Q: Which surface of the target does this binder cover?

A: The target is a DUF4377 domain-containing protein from Porphyromonas. The 94-residue helical minibinder covers strands and loops that mix aromatic, aliphatic and charged side chains. All structures and binding effects here are computed, not measured.

Q: The target sequence is: MNNTIEEDWTEDITILVASDIVDFYPFENNGIPTKGIKVKEESDKVWKSLPVTFIAGFNYESGYEYKLQVLKNHLARHPMDGLAYSYSLKEIIYKKKVVNIP

The starting binder is: SDEELAEFFFADAEDSEELREYMEAIFEVIKELLAEHAPHLSEKNRRRIVGYFNFFMVHAFNDGMPLDKAKKLLRKRFKRLLKRILEEEAAEQQ

A model of the two together, with the target as the first chain:
């Protein structure tokens, strides 16, 4: 039944969130940057940038690194060149202040 | 200039030789498309396109997408983004 791929599906995963705010450049924002965060799933090879508001229910504080339990929603219908997923916060596993040692 | 765009595209590149080679190949295609289809596009709009494809490409890389497939999708998306930009510019002239 091929149209069963038309249903979203979810999984619980952990992700890391880096301590520094970065510039994020959404195409629709006409060249003006917004705040972004670096995020990494266990299966990712490299850190990826997402809008600071991308993780629903999560209030990011700069200067902290996090490990989060999130519900990852895989979108059955998505732009072919866009993100096929979203994140919703389930739990902050840890929130650790990053201390820059002089 | 192409050097300024490169600086922008590679600014946050993680120290991964595999990622860097992937990004370099993608950037060459972006430059070719800009030169061929939009040689007079403003620096702002050039940066918009480059920024989008940095975002696109990191996700493709993490998903294990083969470079040839990534290039094919890039070409399709480039046409869509350029069309949107040109429509914006036409609307601004009215």
């Amino acid at each position: 039944m091929n149209n069963t791929i038309e249903e979203d599906w979810t999984e619980d995963i952990t992700i890391l969130v880096a301590s520094d705010i970065v510039d994020f450049y959404p195409f629709e924002n006409n060249g003006i940057p917004t705040k972004g965060i670096k995020v990494k799933e266990e299966s990712d090879k490299v850190w990826k940038s997402l809008p600071v508001t991308f993780i629903a229910g999560f209030n990011y504080e700069s200067g902290y690194e996090y490990k989060l339990q999130v519900l990852k929603n895989h979108l059955a219908r998505h732009p072919m060149d866009g993100l096929a997923y979203s994140y919703s916060l389930k739990e902050i596993i840890y929130k650790k202040k990053v201390v820059n040692i002089p | 200039s192409d050097e300024e765009l490169a600086e922008f595209f590679f600014a946050d590149a993680e120290d991964s030789e595999e990622l860097r080679e992937y990004m370099e190949a993608i950037f060459e295609v972006i430059k070719e498309l800009l030169a061929e289809h939009a040689p007079h596009l403003s620096e702002k709009n050039r940066r918009r396109i480059v920024g989008y494809f940095n975002f696109f490409m990191v996700h493709a890389f993490n998903d294990g997408m083969p470079l040839d497939k990534a290039k094919k999708l890039l070409r399709k998306r480039f046409k869509r983004l350029l069309k949107r930009i040109l429509e914006e510019e036409a609307a601004e002239q009215q």

Taking that as the template, our running best, what does D12I/R84H/I85R do?

A: Binder loop residue D12 grazes target K38, while R84 and I85 in helix 4 rest against target F27. Predicted binding is greatly reduced. I12 and H84 make no lasting contact, and R85 hydrogen-bonds to the F27 backbone. Lost packing around that ring may contribute.

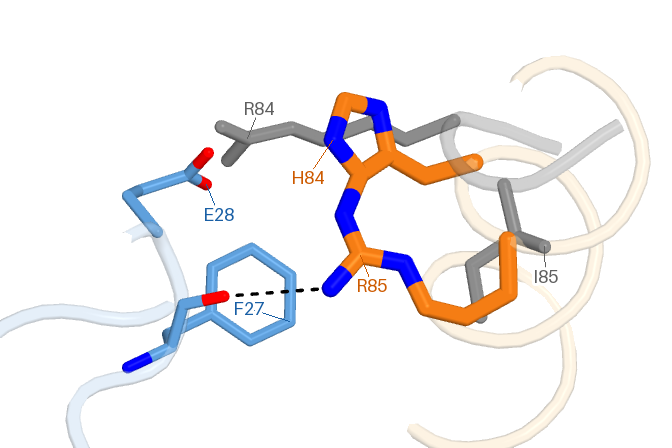
Binder replacements I85R and R84H near target F27 and E28, with old side chains gray, new ones orange and target residues blue. Each close-up shows one of several predicted models, with close polar atoms joined by dashes; the text counts only contacts that most of the models share.

Q: What about E14S/S16A/F61E?

A: In the binder's loop, E14 touches target V46 and bonds to the W47 backbone, while S16 has no regular partner. F61 in helix 3 lies against target K45 and V46. The variant ranks far worse. No reliable bound arrangement emerges, so contacts cannot explain why.

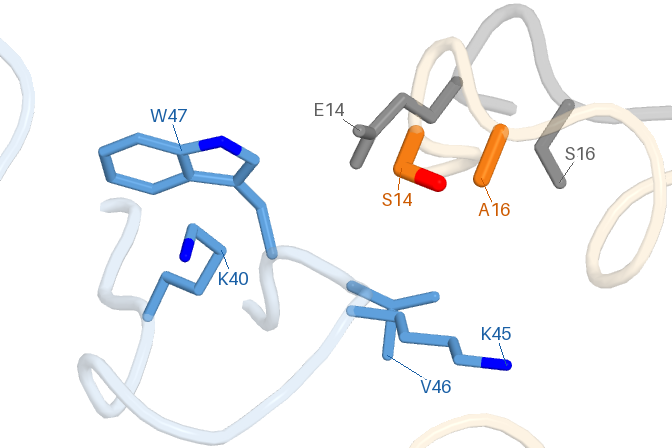
E14S and S16A near target K45, V46 and W47.

Q: And F8I/R47I?

A: F8 in helix 1 touches target Y25, and R47 in helix 3 holds nothing steadily. Predicted binding is improved, and this becomes the template. I8 keeps the contact, and I47 reaches target Y25 and G31, plausibly extending a nonpolar patch. Binder D12 also gains bonds to target K38 and S49, though binder E14 loses its contacts.

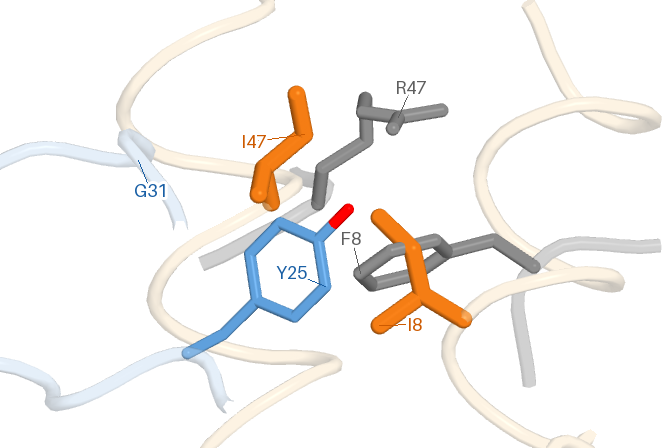
R47I and F8I beside target Y25 and G31.

Q: How does E7R/Y52F fare?

A: E7 in helix 1 has no stable partner, and Y52 in helix 3 leans on target D81. Predicted binding is essentially unchanged, so the template stays. R7 adds a hydrogen bond to target Y25, and F52 still meets D81, suggesting the hydroxyl is dispensable here.

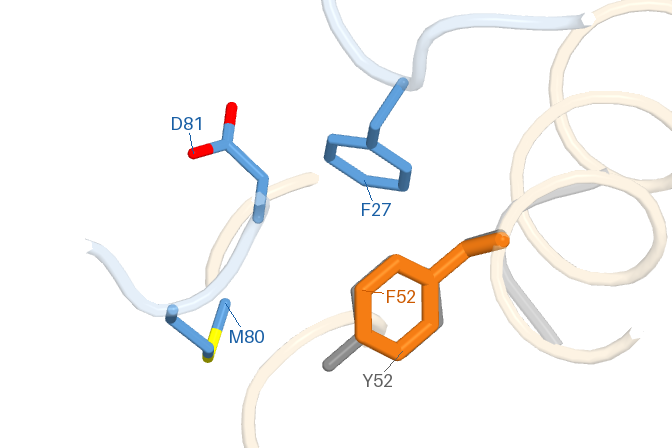
Y52F with target F27, M80 and D81.

Q: What comes of F56I/L81I/E87K?

A: Only L81, in helix 4, has a consistent contact, with target F27. The variant ranks about the same and is not kept. I81 touches both target F27 and M80, so either aliphatic shape seems acceptable.

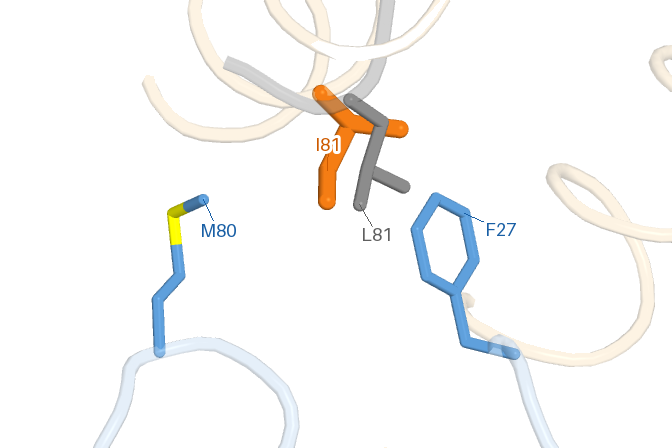
L81I beside target F27 and M80.

Q: And F56L/N62Q?

A: In helix 3, F56 lacks a steady contact, while N62 touches target D44 and hydrogen-bonds to the K45 and V46 backbone. The pair is computed to be strongly unfavorable. Q62 touches D44 and V46 without those bonds, and binder E18 loses its salt bridge to target K45. The extra methylene probably misplaces the amide.

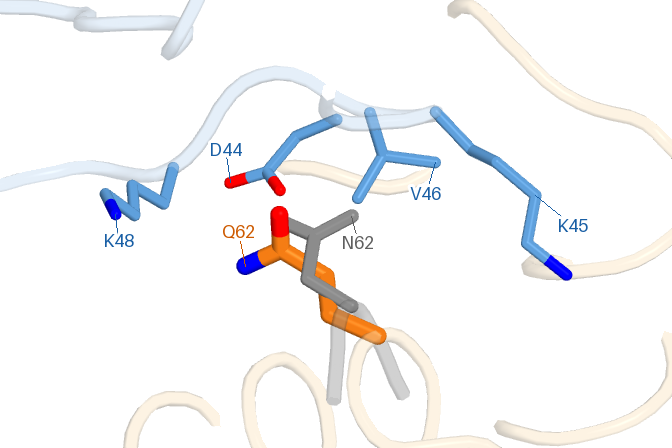
N62Q among target D44, K45, V46 and K48.

Q: What happens with A11Q/F55L/H59D?

A: Loop residue A11 skims target K38. In helix 3, F55 contacts target F24 and L83, and H59 contacts target K48, L83 and Y85. This variant outperforms the template in silico and replaces it. Q11 hydrogen-bonds to target S49 and the D23 backbone. L55 nestles among target F24, K48, L50 and L83, while D59 forms a salt bridge with K48 and retains a hydrogen bond to Y85. Better shape and charge matching may both help, but no replacement can be credited alone.

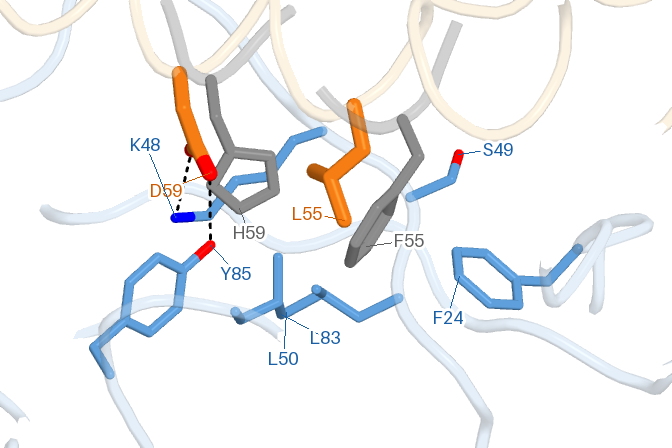
F55L and H59D with target F24, K48, L50, L83 and Y85.

Q: What does I8F/I47Y do?

A: Both isoleucines touch target Y25, and I47 also meets target G31. The variant ranks far worse. Both rings reach Y25, but Y47 misses G31, so aromatics may fit this spot poorly.

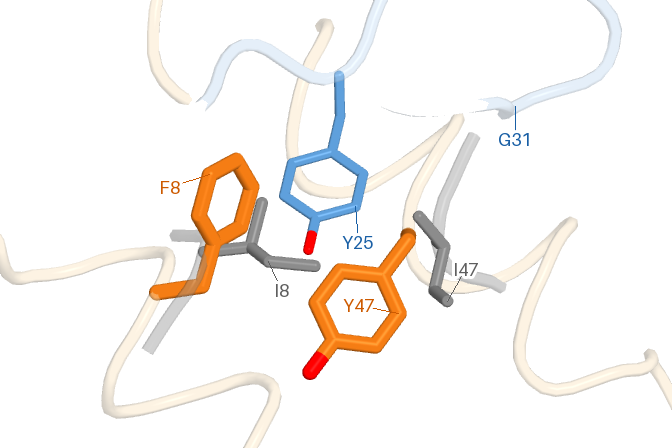
I47Y and I8F beside target Y25 and G31.

Q: And E18M/R80L?

A: E18 in helix 2 pairs with target K45, and R80 in helix 4 rests on target M80. The computed effect is roughly neutral, leaving the template in place. L80 keeps its contact, while M18 gives up the salt bridge, which therefore looks dispensable.

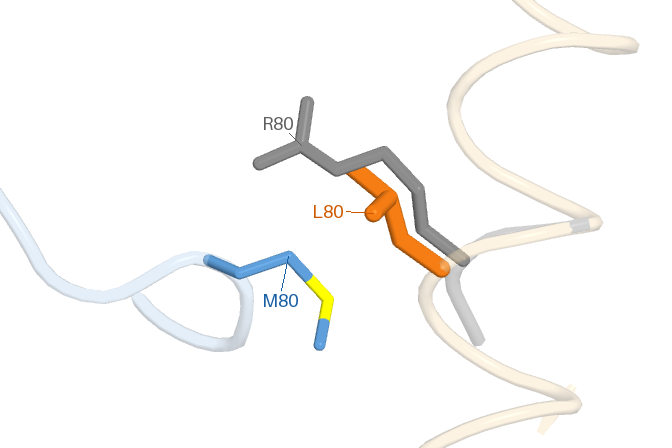
R80L next to target M80.

Q: How about D12W/L55Y?

A: Binder D12 now touches target K48 and hydrogen-bonds twice to S49, while L55 sits in the cluster around target L50. Predicted binding is sharply reduced. W12 reaches target V22 and K38 but loses the S49 backbone bond. Y55 bonds to the target D81 backbone but leaves K48 and L50. Binder Q11 also releases S49. Either larger side chain may crowd the site.

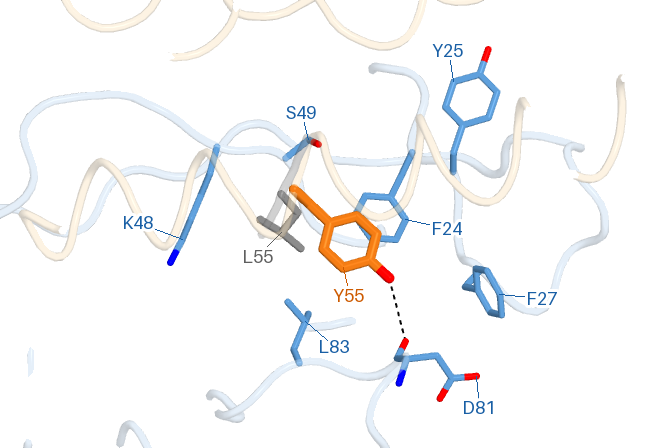
L55Y with target F24, K48, D81 and L83.

Q: What about V58E/D59E/R80E?

A: V58 in helix 3 touches target K48, D59 engages target K48 and Y85, and R80 meets target M80. The variant underperforms badly in silico. The glutamates preserve those contacts, yet binder Q11, D12 and E18 each lose an interaction. Clustered negative charge might shift the binder.

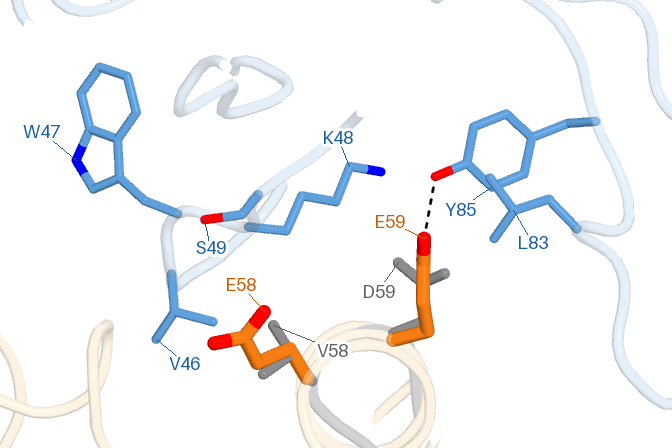
D59E and V58E near target K48 and Y85.

Q: And D12Y/N62I?

A: D12 bonds to target S49, and N62 to the backbone of target K45 and V46. This is predicted to weaken binding. Y12 instead bonds to the target D23 backbone and lies against V22 and S49, while I62 merely touches V46. Isoleucine's side chain cannot hydrogen-bond, a likely part of the cost.

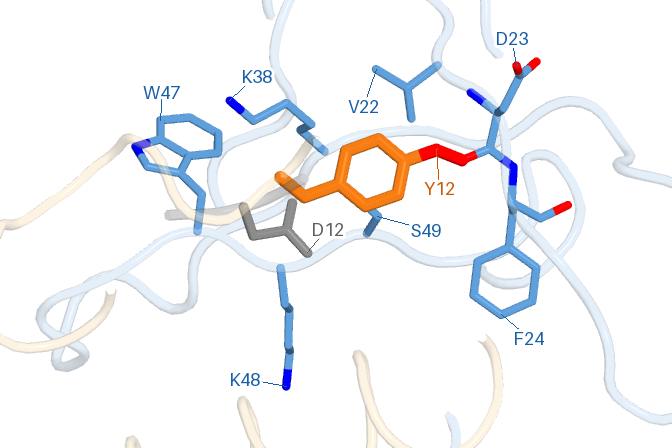
D12Y with target V22, D23 and S49.

Q: What follows from E18N/F61W/R77L?

A: E18 pairs with target K45, F61 covers target K45 and V46, and R77 in helix 4 touches target M80. The variant ranks worse. L77 retains M80 and W61 retains V46, but neither N18 nor W61 holds K45. Since the salt bridge seems expendable, tryptophan is the likelier cause.

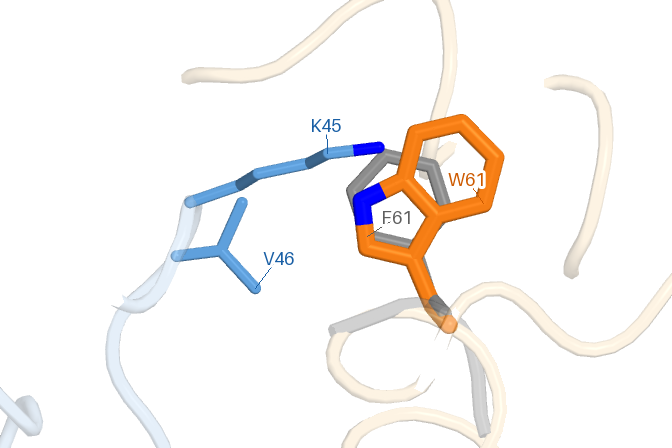
F61W beside target K45 and V46.

Q: How does V58I/R80F compare?

A: V58 lies against target K48, and R80 against target M80. It ranks about level with the template, which stays. I58 only brushes the target, while F80 spans target M80 and D81. Small gains and losses may cancel.

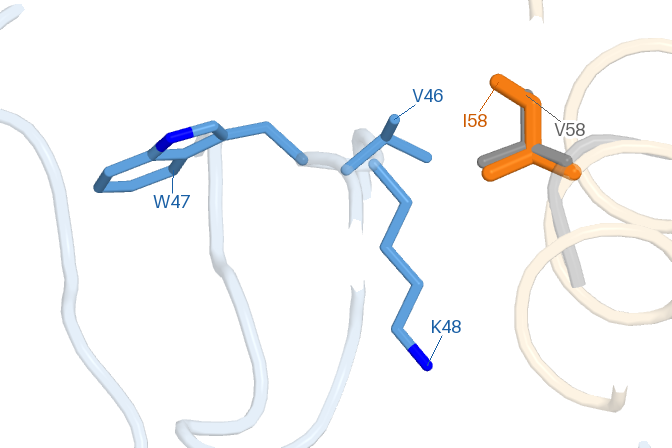
V58I near target V46, W47 and K48.

Q: And I47L/L55I/R84Y?

A: I47 touches target Y25 and G31, L55 sits against target F24 and its neighbors, and R84 now forms a salt bridge with target D81. The combination is computed to be unfavorable. L47 disengages, I55 loses F24, and Y84 trades the bridge for contact with target F27. Side-chain branching may matter as well as hydrophobicity.

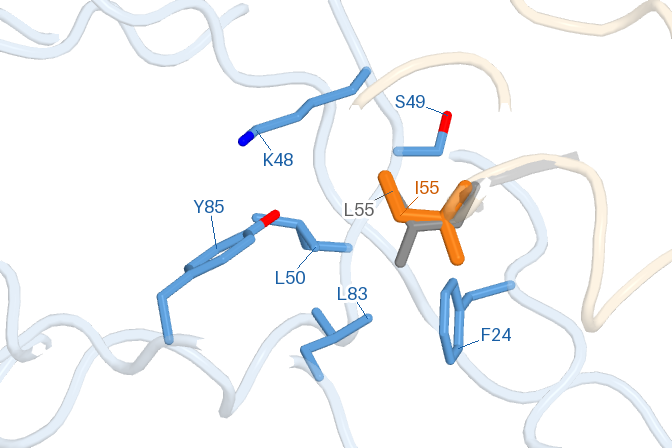
L55I among target F24, K48, L50 and L83.

Q: What does S16E/G51N do?

A: Loop residue S16 grazes target V46, and G51 in helix 3 just reaches target Y25. The pair is predicted to weaken binding greatly. E16 settles against V46 and N51 bonds to the Y25 backbone, but binder Q11 loses both hydrogen bonds. A side chain at 51 may wedge the surfaces apart.

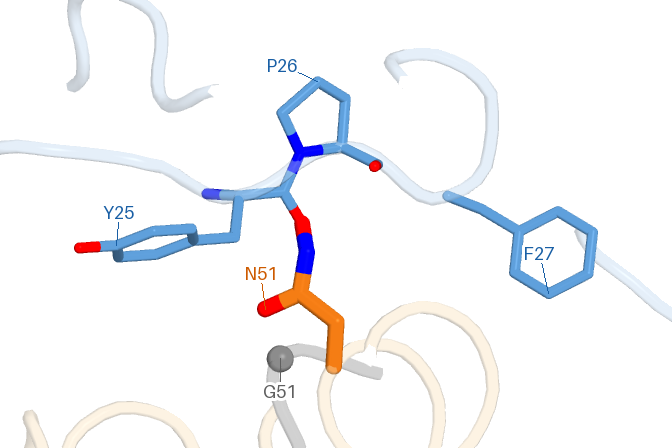
G51N beside target Y25, P26 and F27.

Q: And I8V/D59Y/F61I?

A: I8 touches target Y25, D59 engages target K48 and Y85, and F61 covers target K45 and V46. The variant ranks far worse. V8 keeps Y25 and Y59 still bonds to Y85, but the K48 salt bridge disappears and I61 misses K45. Both losses plausibly contribute.

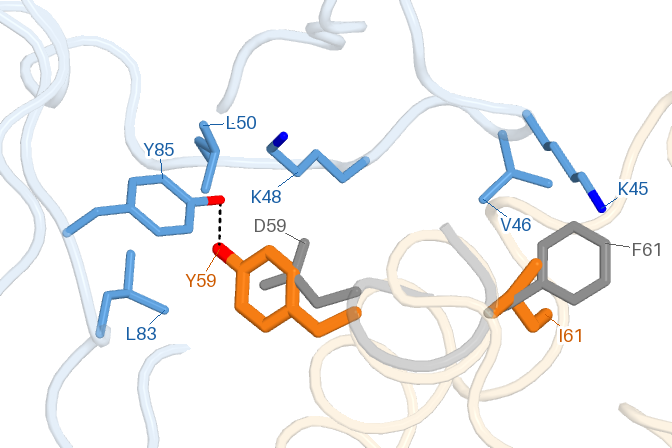
D59Y and F61I with target K45, V46, K48 and Y85.

Q: Which design ranks best overall?

A: The one carrying F8I/A11Q/R47I/F55L/H59D, which outperforms the start in silico and has a confidently predicted interface. Its sequence is: SDEELAEIFFQDAEDSEELREYMEAIFEVIKELLAEHAPHLSEKNRIRIVGYFNLFMVDAFNDGMPLDKAKKLLRKRFKRLLKRILEEEAAEQQ

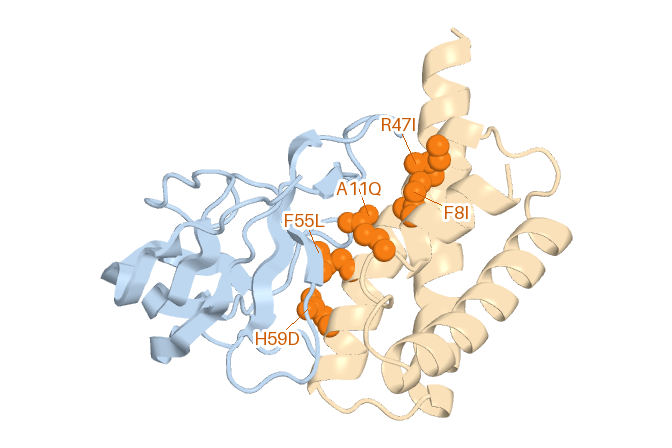
The whole final complex, with the target pale blue, the binder pale orange and side chains that differ from the start as orange spheres.

Q: What does this target want from a binder?

A: The replacements come in groups, so preferences at single positions are inferences. The predictions favor isoleucines at binder positions 8 and 47 against target Y25, leucine at 55 among target F24, L50 and L83, and phenylalanine at 61 over target K45 and V46, with aliphatic residues at 81 and 85 covering target F27. They also favor precisely sized polar groups: binder Q11 and D12 bonding to target S49, D59 pairing with target K48, and N62 reaching the target backbone.

Binder positions 18 and 80 appear tolerant. The predictions disfavor variants with aromatics at 12, 47 or 55, a replacement for G51 or N62, or added acidic residues around target K48 and M80. New contacts seem not to pay when existing hydrogen bonds to the target's strands and loops are lost.